Mutations in a nanobody against a Dabb family protein

The target is a Dabb family protein from Actinomycetes: MFRHVVMFKLVETTTAVQKEALLAGLSRLPGQINQIRSFSVGLDARLAEGNFDVVVMVDFDTADDYVDYAAHPAHREFVTNCVLPVLATRSAVQYAFDR

The starting nanobody, numbered sequentially along its chain, is: QVQLQESGGGLVQAGGSLTLSCAVSGLPPNIAILGWFRQAPGKEREFVAAILWLASVTYYTDSVKGRFTISRDNAKNTVFLQMNSLKPEDTAVYYCAAAKTLTIYKGLLVLDADYWGQGTQVTVSS

This is the structural model for those sequences.
Amino acid sequence: MFRHVVMFKLVETTTAVQKEALLAGLSRLPGQINQIRSFSVGLDARLAEGNFDVVVMVDFDTADDYVDYAAHPAHREFVTNCVLPVLATRSAVQYAFDR
Amino acid sequence: QVQLQESGGGLVQAGGSLTLSCAVSGLPPNIAILGWFRQAPGKEREFVAAILWLASVTYYTDSVKGRFTISRDNAKNTVFLQMNSLKPEDTAVYYCAAAKTLTIYKGLLVLDADYWGQGTQVTVSS
């Protein structure tokens, strides 16, 4: 299996409507992109300063499935419409694992 | 402290309707999803419906699609379950639940609840 982990830090001016659009857009990706095997979203608990705001974990059967996911029109539209308008910083890591 | 308080349960004849409410207090900012589970006597607790707390995205188990509608009132921090065309099989204790993580596995919602209400009894007579 192959795991992609991404964290977003949002600009301080992000509105409640923009946060809702981000979360709604994230929630729709598993129904739009059949390469996604597991999809998880978490919000920061605000227990420390300097944390990122949102974490997304996406699991695929193979690294090639990730490549197809990243190039998928639905993913590109999601990034353009929901992420880029509110994104201050993005960090990501990817790795292969058994199971 | 997060508290979930269900109300609106009761006895109803088959074909009837009920609206369940879940009042939420102390909701932390990292709650992703709210929903309803039910447990019939001698059975395991099963997922019914969920709503993404900060958006209008909804999920339903197959046996309730078209009959039940989940909704929320953000101003009152309340989640509702409108139950129509009730069947004796819908008889259960209904629980409000909240989770910090939205998880979709193989296209299906996996709701691993962090917080639970006390439950409200729904009884559908034939």

All structures and outcomes here are computed predictions, untested by experiment.

The first candidate has glycine in place of Ala55, a binder CDR2 residue that grazes the target's Glu20 and Ala24. Predicted binding is essentially unchanged, and the starting sequence remains the working design. Glycine only brushes Glu20, so the alanine methyl seems to add little.

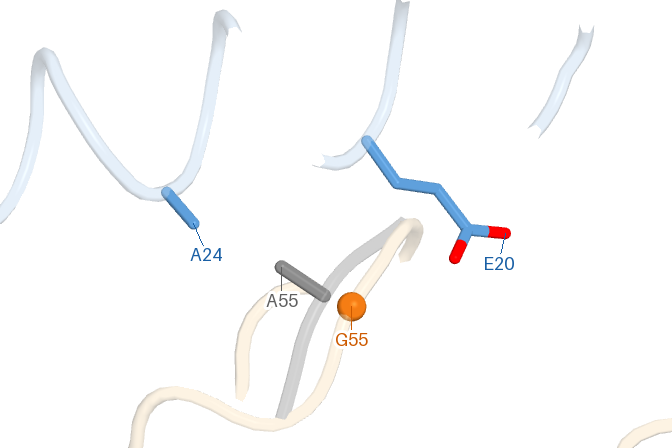
Glycine (orange) in place of Ala55 (gray), with target residues Glu20 and Ala24 (blue). Dashes in these pictures mark polar contacts in a single prediction; the discussion ignores those that don't recur across predictions.

Next comes phenylalanine in place of Val57, which rests against Ala24 on a target helix. This candidate ranks lower. The ring lies against the target's Ser27 and Arg28 instead, probably because it is too large for valine's spot.

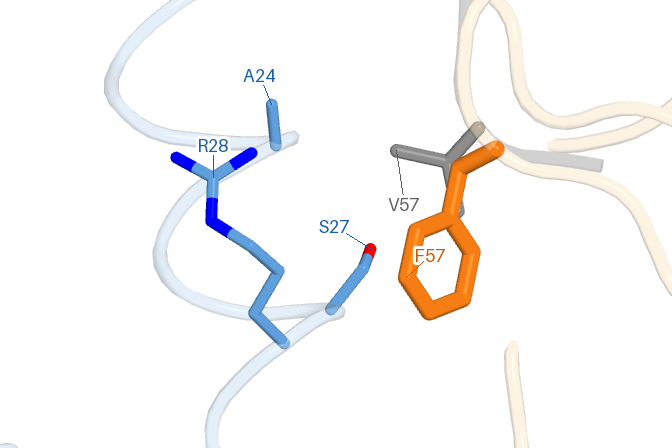
Phenylalanine in place of Val57, with target Ala24, Ser27 and Arg28.

Serine in place of Asn30 in CDR1 is paired with arginine in place of Tyr105 in CDR3. The asparagine touches target Leu43 and Ala45, the tyrosine Arg37 and Ser38. Predicted binding is reduced. Serine keeps only Ala45, while arginine hydrogen-bonds to Ser38 but leaves Arg37. Either loss of packing could be responsible.

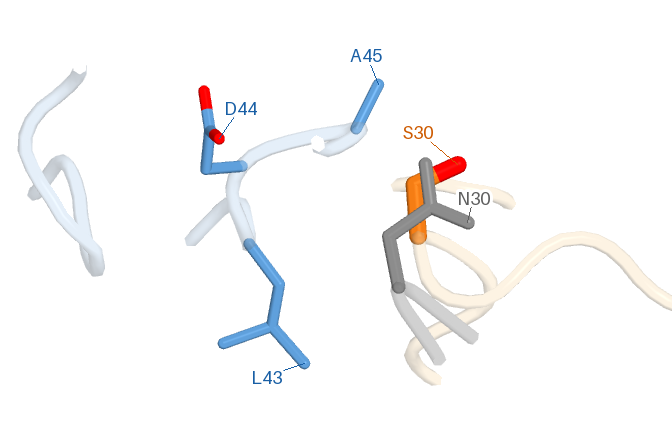
Serine in place of Asn30, with target Leu43, Asp44 and Ala45.

Tryptophan in place of Thr103 alters a CDR3 residue that hydrogen-bonds to Ser40 on a target strand. The candidate ranks better and becomes the working design. Tryptophan lies against Ser40 and hydrogen-bonds to target Ser38, suggesting that the indole covers more of the strand while still offering a polar partner.

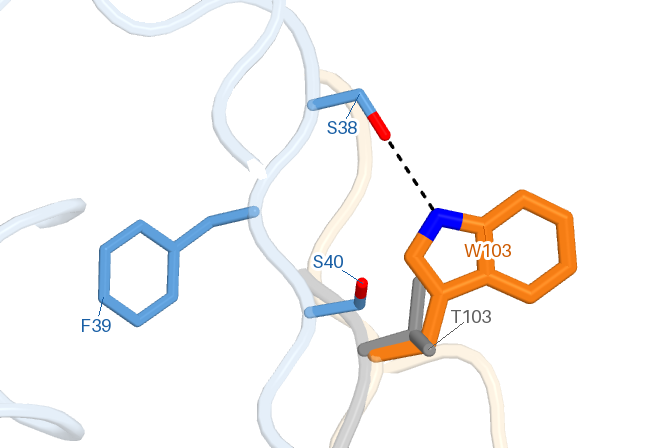
Tryptophan in place of Thr103, with target Ser38, Phe39 and Ser40.

Another candidate has proline in place of Ser56, which has no stable target contact, and arginine in place of Lys106, which meets target Arg37 through packing and a backbone hydrogen bond. Predicted binding improves, and both mutations are kept. Proline touches target Glu20, while arginine preserves the backbone bond despite the neighboring positive charge. Added packing or a stiffer CDR2 may help, but the two effects cannot be separated.

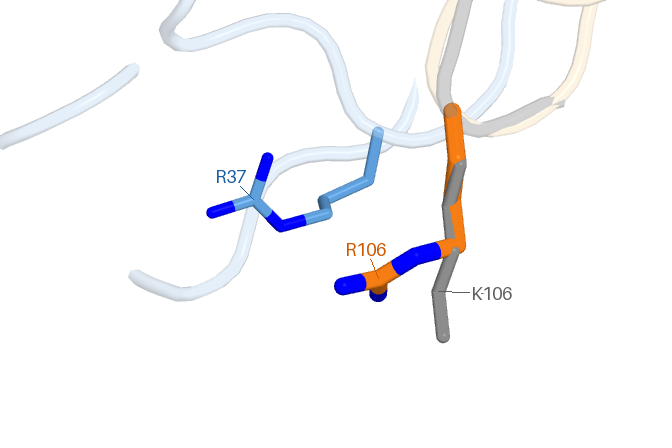
Arginine in place of Lys106, with target Arg37.

Tyrosine in place of Ala55 comes with methionine in place of Ile104. The alanine now sits against target Glu20 and Ala24; the isoleucine touches target Pro30 and forms a backbone hydrogen bond with Phe39. The pair ranks far worse. No reliable binding arrangement emerges, so crowding by tyrosine and a poorer fit of flexible methionine are only possibilities.

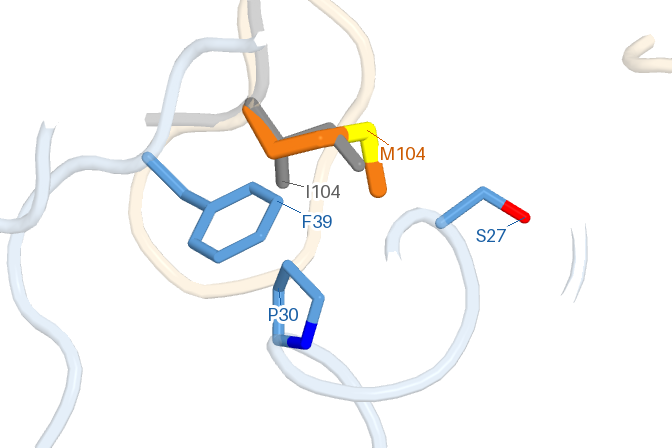
Methionine in place of Ile104, with target Ser27, Pro30 and Phe39.

Glycine in place of Pro56 and serine in place of Arg106 change the residues facing target Glu20 and Arg37, respectively. Predicted binding is greatly reduced. Serine retains the backbone bond and binder Ala55 gains contact with target Leu23, but glycine leaves Glu20 and binder Trp103 loses its bond to target Ser38. Looser loops might account for this, through either mutation.

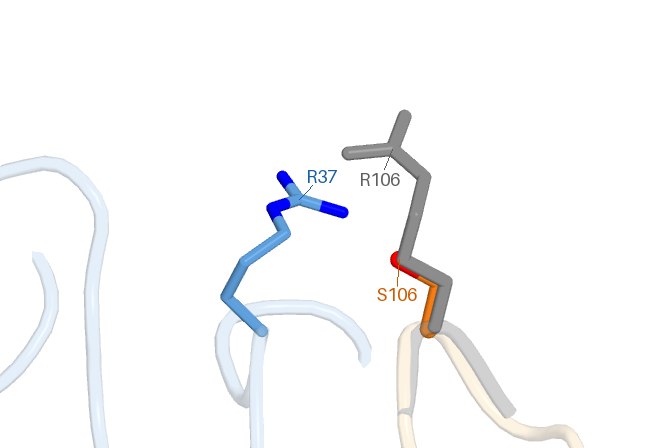
Serine in place of Arg106, with target Arg37.

Arginine in place of Pro56, which touches target Glu20, is combined with histidine in place of Lys100, a CDR3 residue that skims target Val41 and Gly42. This candidate ranks worse. Arginine forms a salt bridge with Glu20, and histidine stays as peripheral as lysine. These contacts do not explain the decline.

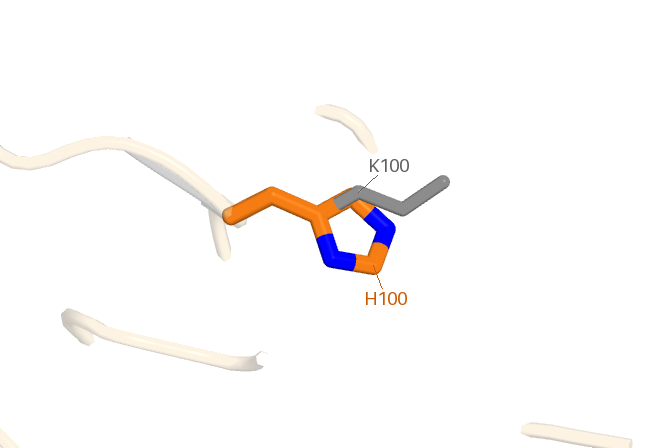
Histidine in place of Lys100, with no target residue near enough to be drawn.

Arginine in place of Tyr59 changes a CDR2 residue in only faint contact with target Ser27. It ranks far lower. Arginine finds no lasting partner, and although binder Ile104 gains packing against target Ser27 and Phe39, the hydrogen bonds from Trp103 to target Ser38 and from Arg106 to target Arg37 disappear. The tyrosine may therefore help position CDR3.

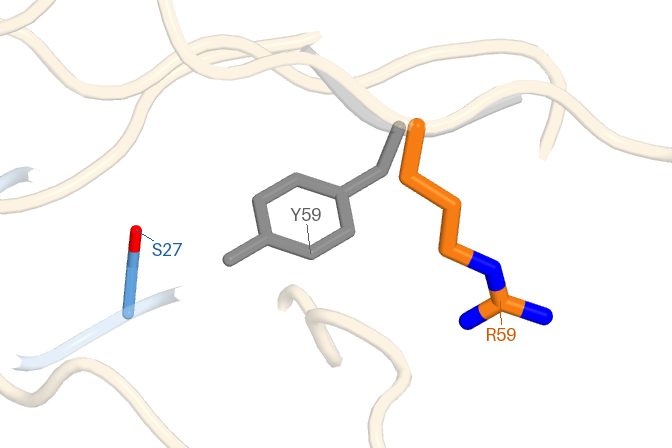
Arginine in place of Tyr59, with target Ser27.

Isoleucine in place of Leu52, which lightly touches target Leu23 and Ser27, accompanies alanine in place of Pro56, the neighbor of target Glu20. Predicted binding falls sharply. Isoleucine grazes only Ser27, alanine loses Glu20, and binder Trp103 no longer bonds to target Ser38, although binder Arg72 gains a salt bridge with Glu20. The scattered changes suggest a shifted binder, with either mutation a possible cause.

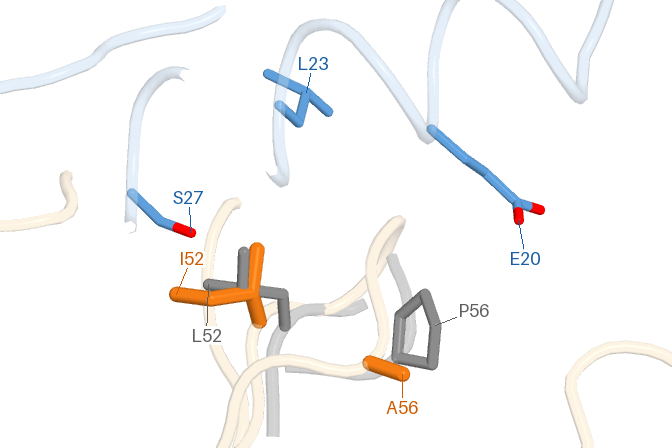
Isoleucine in place of Leu52 and alanine in place of Pro56, with target Glu20, Leu23 and Ser27.

A single mutation follows: glutamine in place of Leu52, beside target Leu23 and Ser27. The result ranks far worse, even though glutamine hydrogen-bonds to Ser27. Leucine's shape and nonpolar character may support the binding loops in a way that a new hydrogen bond cannot replace.

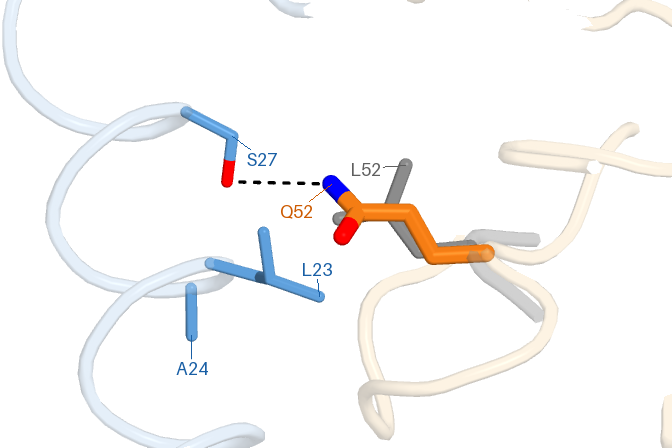
Glutamine in place of Leu52, with target Leu23, Ala24 and Ser27.

In CDR1, isoleucine in place of Ala32 enlarges a residue with no consistent target contact. The candidate ranks higher and becomes the working design. Isoleucine reaches target Val41 and Leu43, and burying these nonpolar side chains together is the likely benefit.

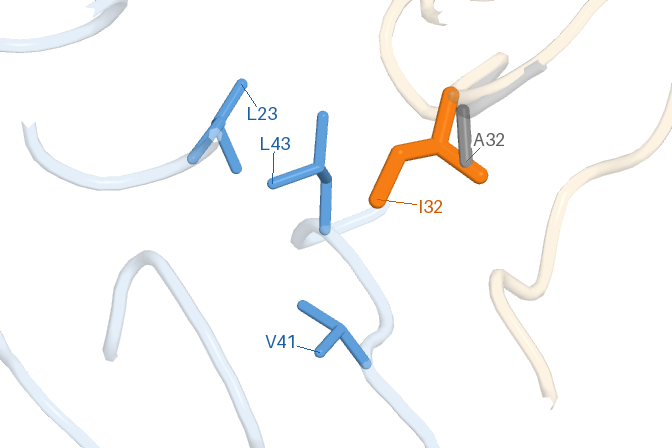
Isoleucine in place of Ala32, with target Leu23, Val41 and Leu43.

Lysine in place of Ala55 puts a long, charged side chain where a methyl meets target Glu20 and Ala24. Predicted binding is greatly reduced, and the binder cannot be placed with confidence. Since glycine is tolerated here and the tyrosine candidate also fares badly, limited room is a plausible reason, whatever attraction Glu20 might offer.

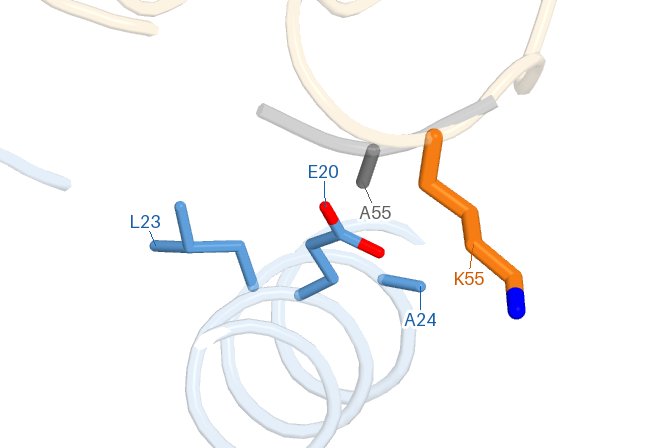
Lysine in place of Ala55, with target Glu20, Leu23 and Ala24.

Methionine in place of Arg106 removes the charge from a residue that lies against target Arg37 and bonds to its backbone. The ranking is about the same, so arginine stays. Methionine keeps both contacts without the like-charge pairing, which suggests that the repulsion costs little.

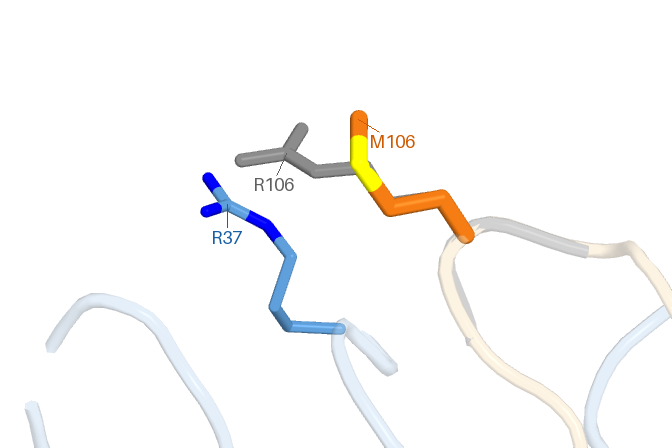
Methionine in place of Arg106, with target Arg37.

Glycine in place of Asn30 removes the side chain lying against Leu43 and Ala45 in a target loop. This candidate ranks lower. Glycine merely brushes target Leu43 and Asp44, and binder Ala55 loses contact with target Ala24. In line with the earlier serine candidate, position 30 appears to need enough side chain to cover the loop.

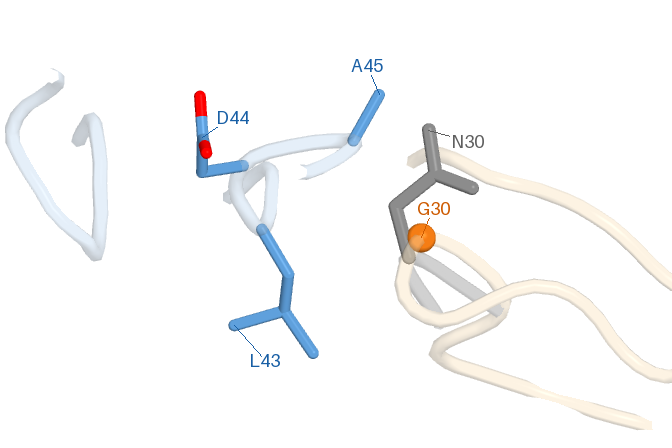
Glycine in place of Asn30, with target Leu43, Asp44 and Ala45.

Aspartate in place of Pro56 again changes the residue resting on target Glu20. Predicted binding is about level, and proline is retained. Aspartate sits near the like charge of Glu20, while binder Leu52 gains packing with target Leu23 and binder Ala55 loses it with Ala24. The proline ring thus seems dispensable, perhaps because the loop can adjust.

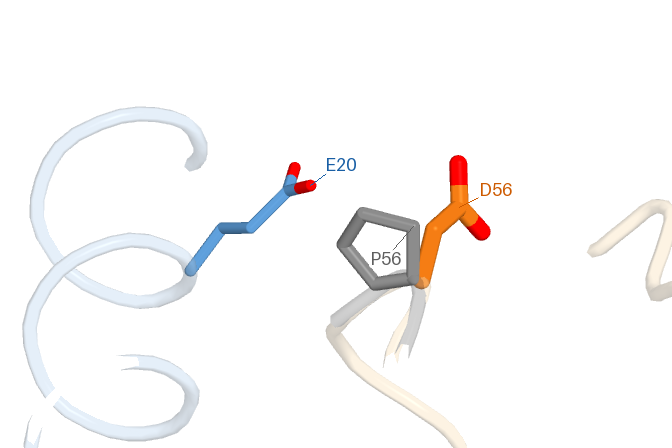
Aspartate in place of Pro56, with target Glu20.

The best design carries Ile32, Pro56, Trp103 and Arg106, ranks far better than the start, and has a confidently predicted interface: QVQLQESGGGLVQAGGSLTLSCAVSGLPPNIIILGWFRQAPGKEREFVAAILWLAPVTYYTDSVKGRFTISRDNAKNTVFLQMNSLKPEDTAVYYCAAAKTLWIYRGLLVLDADYWGQGTQVTVSS

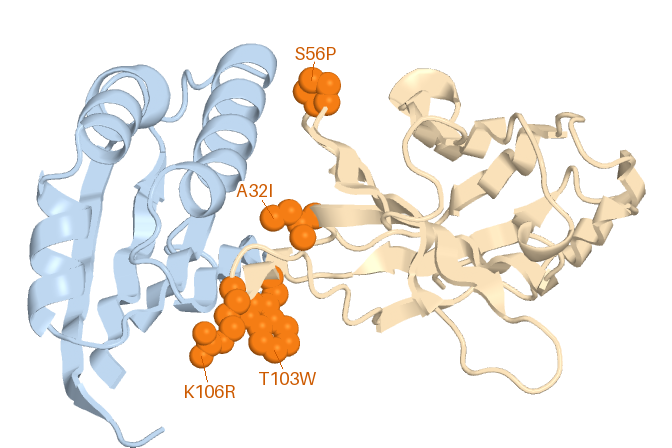
The final complex, with the target pale blue, the binder pale orange and the side chains that differ from the start as orange spheres.

The predictions favor a CDR3 that runs along the target strand, with backbone hydrogen bonds from binder positions 102, 104 and 106 to target Val41, Phe39 and Arg37. Along it, Leu102 and Ile104 supply nonpolar packing, Tyr105 covers target Arg37 and Ser38, and position 103 benefits from tryptophan, a large ring able to hydrogen-bond. Position 106 accepts a long side chain, charged or neutral. In CDR1, the models favor hydrophobic isoleucine at 32 against target Val41 and Leu43, and asparagine at 30 over smaller residues.

Against the target helix, the predictions favor a small residue at binder position 55, valine over a bulky ring at 57, and keeping Leu52 and Tyr59 despite their slight contacts; position 56 accepts proline or aspartate. They argue against enlarging residue 55, trimming residue 30, or giving up well-fitting side chains merely to gain a hydrogen bond or salt bridge.